Editing an antibody Fv against FlgN

Target, FlgN from Marichromatium (possibly a single domain): MEHTGPFAHSLETAIALATRLEQALLDETRAIELRDPDELQRVVAGKQQLADQLEEETLRMKQWVEDTGYTFDAQGVERLLERVDPRRDLTPRWDALRGYVVRCDQLNRTNATLINRDRKRVTLSLRILRGEDPNATTYDPRGQANNGTSHSRTISRA

Starting binder, heavy and light variable domains: VH: QVQLQQPGAELVKPGASVKLSCKASGYTSPLYDIHWVKQRPGRGLEWIGRIIPLFDVTAYNEKFKSKATLTVDKPSSTAYMALSSLTSADSAVYYCARGGLFGRPGEVYWGQGTTLTVSS VL: QAVVTQESALTTSPGETVTLTCRSSTGAVTISNYANWVQEKPDHLFTGLIGGTSNRQPGVPARFSGSLIGDKAALTITGGQTEDEAIYFCALAGLLGWVFGGGTKLTVL

Folding the sequences together gives this model.
């Protein structure tokens, strides 16, 4: 019978890392909404560390699975677990890891949407407060329209 | 060292479909993104979509959702992009690129590109 | 949709420092845009240089560095070499995935 202890350990570690990554993505959502650049820096650095660790754990799982002669993909792991995990102790954990990855992907895409929408709304609000025509494209000599605010040369050099 | 191998050229007729390949080699984590990018002269680079091969998680540029389908053959470490209903506008160089999960800063590896020519 | 803007062309000399910039139409570029810099040499030879704003890819010479300067992502080549003559693309994470700039043609004279 195949010894599944190392795989089970790596799988539990990967699930814990993916759970922490999900939380980091939720923290990023909050930092975006609060417009907190220091928190964004901290969250992005933490996401990088968690993603690196998760990749390392999945490499360990891949090596173990392939050493048994199965492919490390959804079908290969499923076939291996049917053979070596008859009580289905590990199968729900593997499915959980997939679920966390799907949720993390969805959160990551949502954060990109929030950044784009929030910036546009702030720009329009500032133009209205300054008395600018919200339908007019404000010329920026250095390029295309950028938020309707012309950066003074003095501000750019500060 | 990760390397991405793509065929150099494909010639197809309008209305046909094609399946472009991107074979990864070298040891790496199995948890990564494969991105696909289109390059036409004067049009710059356009992101088509990406796939997370381990779990078949895909995301597409809306412009390409009805044109491109991303898949992977995990035993061969080969990603595929199928392009359907080909027209001359689909003539371009198509790159695959490997990135880190969820836009993780780090290693990005590019394939050499496949030149697709759609001509009658 | 976001528009990513780069200088169309820059000229430098061997040994000089040059900085390429990358700006977004949707606002200031931040670390959450995960700026990437890619070098294209003749015959479509693409090499990733910088990922995630400032992380140099393996094997990329130390003269290449990435940063945020003001509201922009920046690629700085310190002590440029003749082989650095290339087109440099910036890619930012956007609503649909990567959004590419038009590329900067760097000439080294």
């Amino acid at each position: 019978m195949e010894h599944t202890g190392p795989f089970a350990h790596s799988l539990e570690t990967a699930i814990a890392l993916a759970t922490r990554l999900e939380q980091a993505l939720l923290d990023e959502t909050r930092a975006i909404e609060l417009r907190d650049p220091d928190e964004l820096q901290r969250v992005v650095a933490g996401k990088q560390q968690l993603a690196d660790q998760l990749e390392e754990e999945t490499l360990r799982m891949k090596q173990w699975v392939e050493d048994t002669g199965y492919t490390f993909d959804a079908q290969g792991v499923e076939r291996l677990l049917e053979r070596v995990d008859p009580r289905r102790d590990l199968t729900p954990r593997w499915d959980a890891l997939r679920g966390y990855v799907v949720r993390c992907d969805q959160l990551n895409r949502t954060n990109a949407t929030l950044i784009n929408r929030d910036r546009k709304r702030v720009t329009l609000s500032l133009r209205i407060l300054r008395g600018e025509d919200p339908n007019a494209t404000t010329y920026d000599p250095r390029g295309q329209a950028n938020n309707g605010t012309s950066h003074s040369r003095t501000i750019s050099r500060a | 060292q990760v390397q991405l191998q793509q065929p150099g050229a494909e010639l197809v007729k309008p209305g046909a479909s094609v399946k472009l390949s991107c074979k990864a080699s070298g040891y790496t984590s199995p948890l990564y993104d494969i991105h696909w990018v289109k390059q036409r002269p004067g049009r710059g680079l356009e992101w088509i979509g990406r796939i997370i091969p381990l779990f078949d998680v895909t995301a597409y540029n809306e412009k390409f959702k009805s044109k491109a389908t991303l898949t992977v053959d995990k035993p061969s470490s080969t990603a595929y992009m199928a392009l359907s209903s080909l027209t001359s506008a689909d003539s371009a160089v198509y790159y695959c690129a490997r990135g880190g999960l969820f836009g993780r800063p780090g290693e990005v590896y590019w394939g050499q590109g496949t030149t697709l020519t759609v001509s009658s | 949709q976001a528009v990513v803007t780069q200088e169309s062309a820059l000229t430098t000399s061997p040994g000089e420092t040059v900085t390429l910039t990358c700006r977004s139409s949707t606002g200031a570029v931040t670390i959450s845009n995960y700026a990437n810099w890619v070098q294209e040499k003749p015959d479509h030879l693409f090499t990733g240089l910088i990922g995630g704003t400032s992380n140099r890819q393996p094997g990329v010479p130390a003269r290449f560095s990435g940063s945020l300067i003001g509201d922009k992502a920046a690629l700085t080549i310190t002590g440029g070499q003749t082989e650095d003559e290339a087109i440099y693309f910036c890619a930012l994470a956007g609503l649909l995935g990567w959004v590419f700039g038009g590329g900067t043609k760097l000439t080294v004279l």

The site is mostly helical, with hydrophobic side chains among charged and polar ones, and includes a loop carrying target F72. Numbering runs sequentially along each chain shown. All structures and binding changes here are computed predictions, not observations. Each candidate is made from, and compared with, the best design so far, called the working design.

1. Do heavy-chain L54→F and light-chain T30→R make the association with the target less stable? Prediction: Yes, much less stable. Heavy-chain L54 rests against target F72, while light-chain T30 has no consistent contact. The candidate cannot be placed reliably, so there are no new contacts to interpret, and either edit could be responsible.

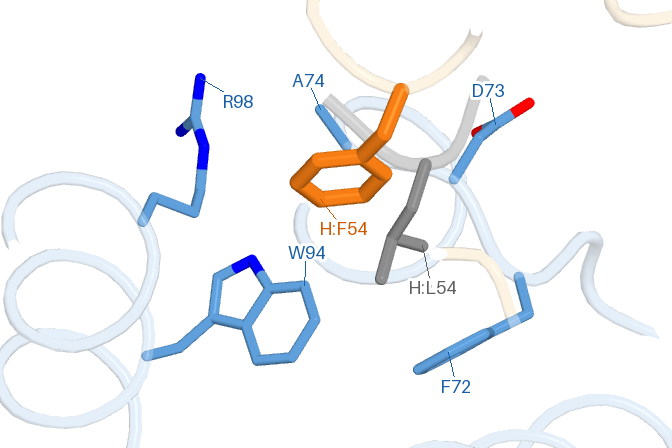
Heavy-chain L54→F near target F72, W94 and R98, with the old side chain gray, the new one orange and target residues blue. Only one of the repeated predictions is pictured each time, with dashes for its possible hydrogen bonds; the text goes by what most predictions agree on, which may be fewer bonds.

2. How does the candidate with heavy-chain F55→N, D56→H and A59→G stack up against the working design on binding? Prediction: Far behind it, with no dependable placement. Heavy-chain F55 nestles among target W94, L97, R98 and V101, A59 meets target R109, and D56 has no regular partner. Putting a small polar amide into that largely hydrophobic patch is a plausible cause, though the edits are not separated.

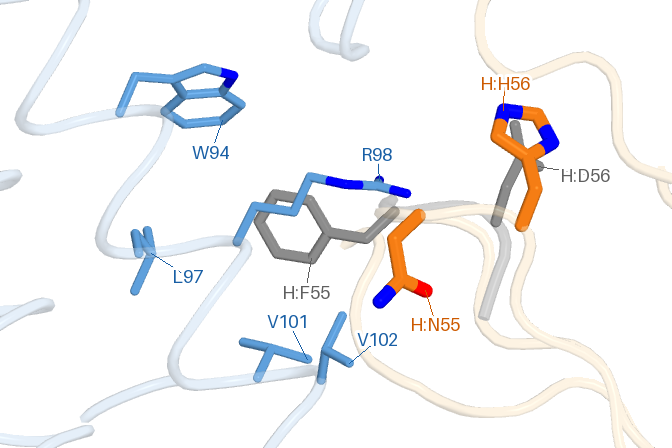
Heavy-chain F55→N and D56→H, laid onto the earlier design's pose, near target W94, L97, R98 and V101.

3. Could you tell me whether heavy-chain L31→I and light-chain S32→N improve affinity? Prediction: No, affinity drops. Heavy-chain L31 touches target L54 and T58, whereas isoleucine, which branches nearer the backbone, keeps only T58. Light-chain N32 retains serine's hydrogen bond to target E28 and adds contact with target L40. The binder also moves, and heavy-chain S29 loses its hydrogen bond to the backbone of target E55.

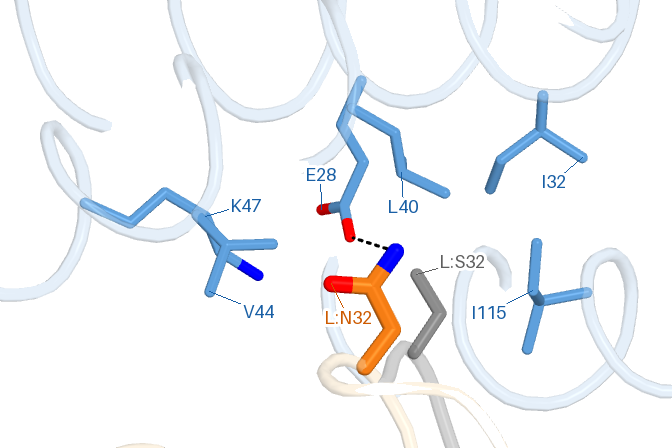
Light-chain S32→N near target E28, L40 and V44.

4. Are heavy-chain G103→N and V108→I likely to hurt the interaction? Prediction: No, they should help. Neither original residue has a consistent contact. Heavy-chain N103 only grazes target Q48 and N108, and I108 still has no partner, so the contacts leave the gain unexplained. The binder moves and heavy-chain S29 again loses its bond to the target E55 backbone, a loss that appears tolerable. This becomes the working design.

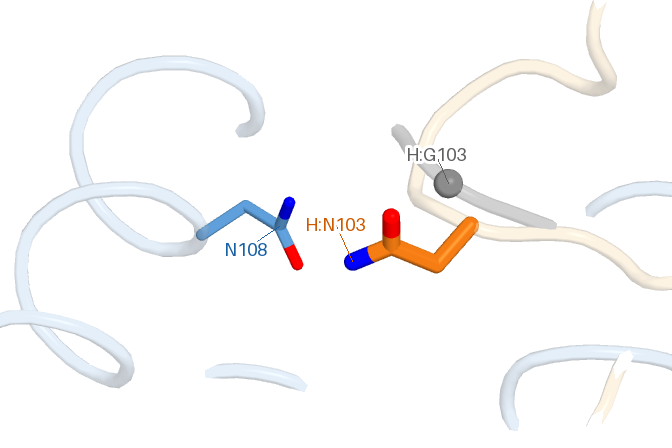
Heavy-chain G103→N beside target N108.

5. Is the candidate with heavy-chain L31→R and L54→Q and light-chain L96→I worse at binding than the working design? Prediction: Yes, far worse, and its position is uncertain. Heavy-chain L31 lies against target L54 and E55, heavy-chain L54 against target F72, and light-chain L96 against target R109. Making the two heavy-chain leucines charged or polar may spoil their hydrophobic contacts, but no edit can be singled out.

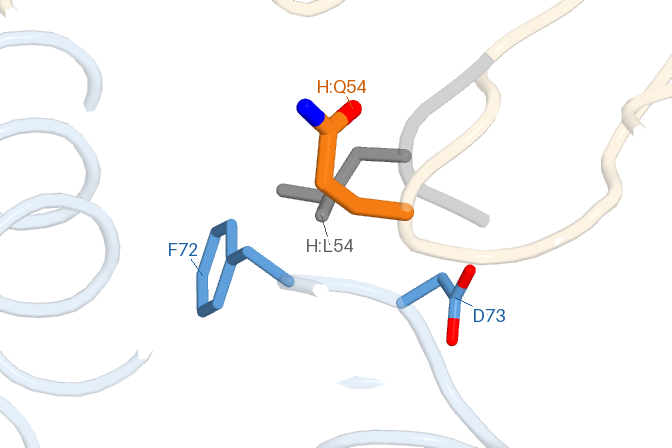
Heavy-chain L54→Q near target F72 and D73.

6. Do heavy-chain P30→L and L31→F make the association less stable? Prediction: Yes, it becomes less stable. Heavy-chain P30 fits against target T58, L59, K62 and F72, but leucine keeps only F72 as the binder shifts. Heavy-chain F31 holds target L54 and trades E55 for T58 and V101. Proline's compact, rigid ring may be hard to replace, although the phenylalanine could also carry the cost.

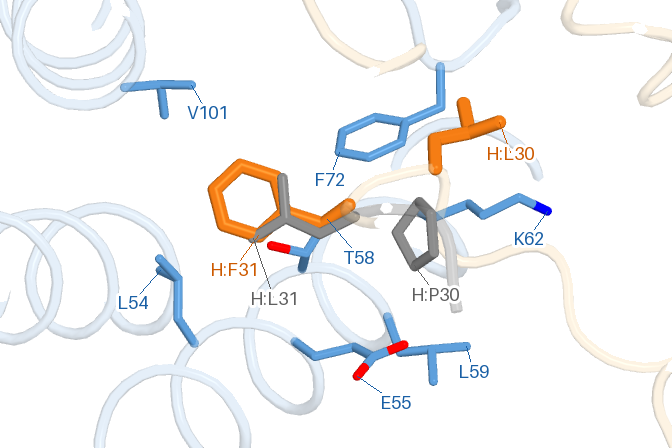
Heavy-chain P30→L and L31→F near target L54, T58, L59, K62 and F72.

7. How does the candidate with heavy-chain F102→Q and light-chain L95→I compare on binding? Prediction: Far behind the working design. Heavy-chain F102 sits against target L21, C104, D105 and N108, while glutamine merely brushes the last three. Light-chain residue 95 switches from target T113 to A112, the binder moves, and light-chain Y34 loses a hydrogen bond to target E28. Removing the broad aromatic surface is the likelier cause, though it is not tested alone.

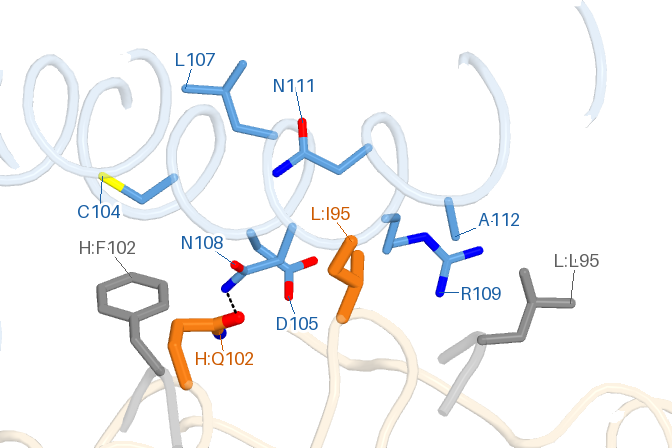
Heavy-chain F102→Q and light-chain L95→I near target C104, D105, N108 and A112.

8. Would you tell me whether heavy-chain L31→W improves affinity? Prediction: No, affinity drops. Tryptophan keeps leucine's contacts with target L54 and E55 and adds T58 and V101. As the binder repositions, light-chain N33 and L95 gain hydrogen bonds to target A112 and R109 respectively, while light-chain Y34 loses its bond to target E28. Since this edit stands alone and every other replacement accompanies a decline, leucine's particular shape seems to matter more than added contact.

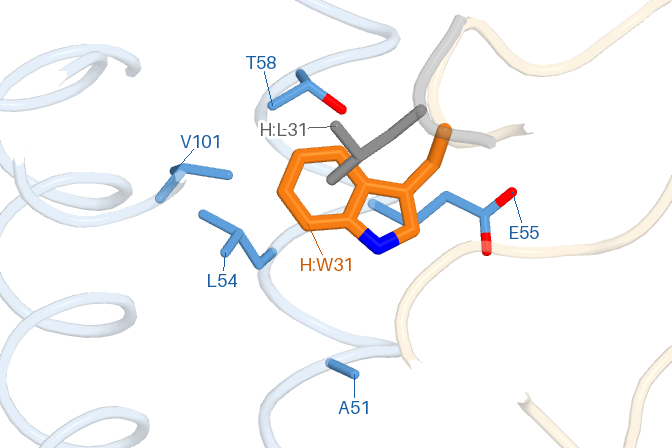
Heavy-chain L31→W near target L54, E55, T58 and V101.

9. Are heavy-chain S29→V and V57→A likely to hurt the interaction? Prediction: Yes, severely, and no reliable arrangement emerges. Heavy-chain S29 hydrogen-bonds to target E55, which valine's side chain cannot do. Heavy-chain V57 leans on target D105, and alanine offers less surface. Either loss could matter.

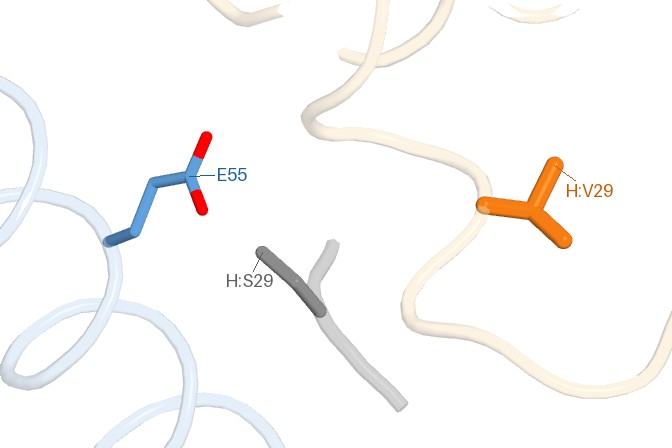
Heavy-chain S29→V, laid onto the earlier design's pose, beside target E55.

10. Is the heavy-chain L54→R candidate worse at binding than the working design? Prediction: Yes, far worse, with no trustworthy placement. This lone edit puts a long, charged side chain where leucine meets target F72. Candidates with phenylalanine or glutamine here also fare badly, albeit with other edits, suggesting that the spot needs both hydrophobicity and a leucine-like shape.

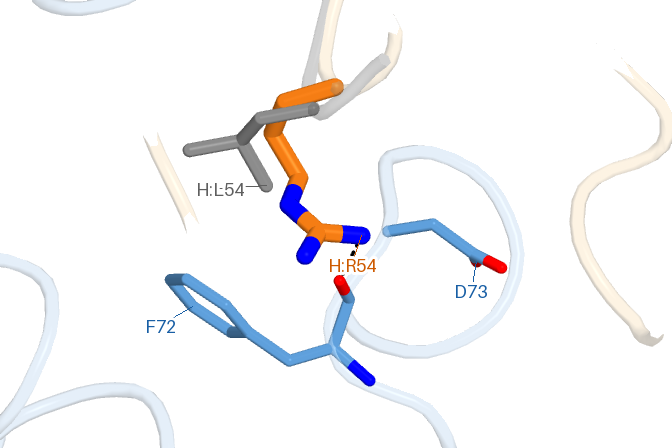
Heavy-chain L54→R near target F72 and D73.

11. Does light-chain A93→F make the association less stable? Prediction: No, it becomes more stable. Alanine has no lasting contact, whereas phenylalanine reaches target N108 and A112 as the binder adjusts. The ring probably fills space that a methyl group leaves empty. This edit alone earns the gain, and the candidate becomes the working design.

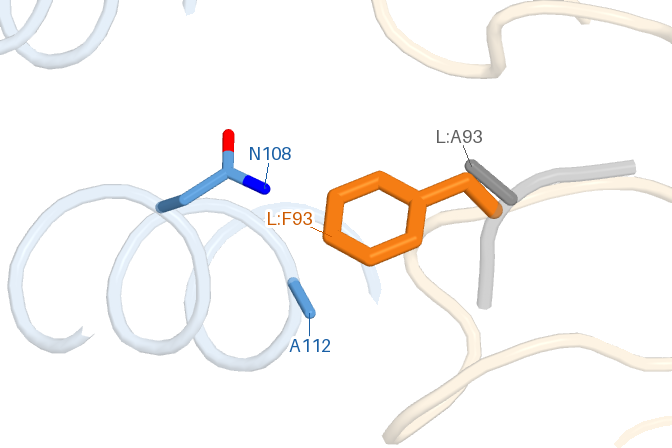
Light-chain A93→F beside target N108 and A112.

12. How does the candidate with heavy-chain S29→N, R50→L and F102→Y stack up on binding? Prediction: Far behind the working design, and its placement is unresolved. Heavy-chain S29 hydrogen-bonds to target E55. Heavy-chain R50 forms a salt bridge with target D105, which leucine cannot, though it also lies near the like-charged target R109. Tyrosine adds a hydroxyl to the ring that meets target L21, C104, D105 and N108. Any of these changes could be costly.

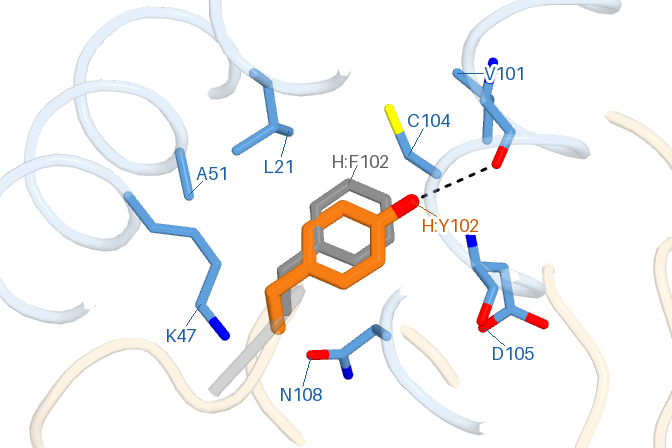
Heavy-chain F102→Y near target L21, C104, D105 and N108.

13. Could you tell me whether heavy-chain R104→S and P105→T, with light-chain S32→G, improve affinity? Prediction: Yes, affinity improves. Heavy-chain residue 104 gives up target A51 and salt bridges with D52 and E55, and settles against target Q48. Heavy-chain T105 hydrogen-bonds to Q48 through backbone and side chain, where proline only touches it. Light-chain G32 loses serine's bond to target E28 and its contact with target I32, just skimming target L40 and I115. The binder shifts, restoring the bond from heavy-chain S29 to the target E55 backbone. The new hydrogen bonds may outweigh the losses, but no edit is isolated. All three enter the working design.

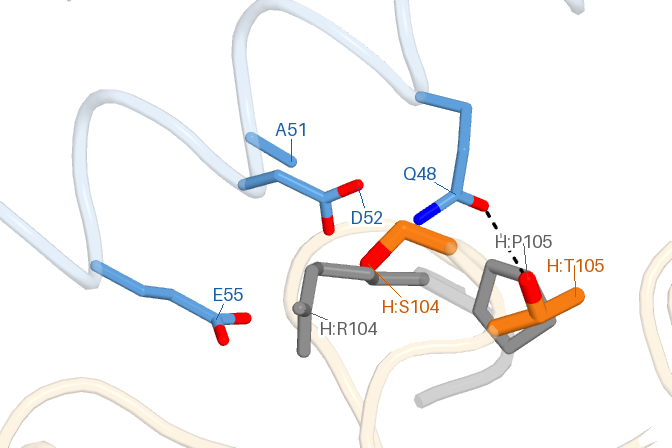
Heavy-chain R104→S and P105→T near target Q48, A51, D52 and E55.

14. Is heavy-chain S104→L likely to hurt the interaction? Prediction: No, it probably stays about the same. Leucine extends serine's contact with target Q48 to K47 and A51, and its backbone bonds to Q48. The binder moves, and heavy-chain L101 gains a backbone hydrogen bond to target E55, while heavy-chain F102 and T105 lose theirs to target K47 and Q48. Gains and losses seem to cancel, and serine stays.

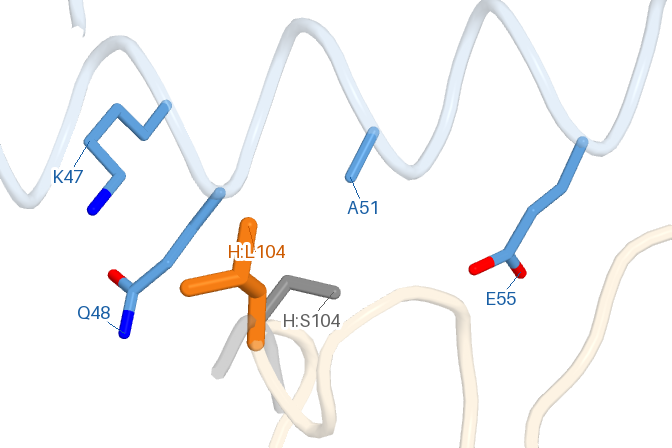
Heavy-chain S104→L near target K47, Q48, A51 and E55.

Candidate 13 is the best overall, predicted to bind far better than the start. It carries heavy-chain G103→N, R104→S, P105→T and V108→I, and light-chain S32→G and A93→F.

Final binder: VH: QVQLQQPGAELVKPGASVKLSCKASGYTSPLYDIHWVKQRPGRGLEWIGRIIPLFDVTAYNEKFKSKATLTVDKPSSTAYMALSSLTSADSAVYYCARGGLFNSTGEIYWGQGTTLTVSS VL: QAVVTQESALTTSPGETVTLTCRSSTGAVTIGNYANWVQEKPDHLFTGLIGGTSNRQPGVPARFSGSLIGDKAALTITGGQTEDEAIYFCALFGLLGWVFGGGTKLTVL

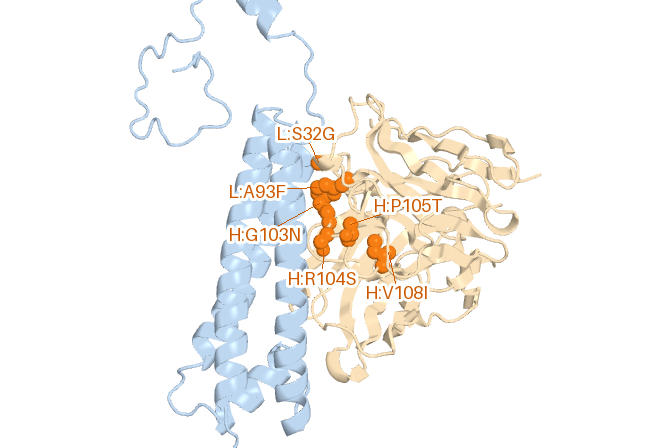
The whole final complex, with the target pale blue, the binder pale orange and side chains that differ from the start as orange spheres.

Against this target, the predictions favor closely fitting hydrophobic side chains: heavy-chain L31 at target L54 and T58, heavy-chain L54 at target F72, and light-chain F93 at target N108 and A112. Each has support from a single edit. Combined edits also suggest keeping heavy-chain P30 by target T58 and F72, heavy-chain F55 by target W94 and V101, and heavy-chain F102 by target L21 and C104.

Among polar contacts, the favored design pairs heavy-chain S29 with target E55, R50 with target D105, N103 with target N108 and T105 with target Q48, while light-chain Y34 bonds to target E28 and K47. Heavy-chain position 104 accepts serine or leucine, and its original salt bridges appear dispensable. The predictions argue against extra bulk at heavy-chain 31, arginine at heavy-chain 54 and, more tentatively, polar replacements for heavy-chain F55 and F102.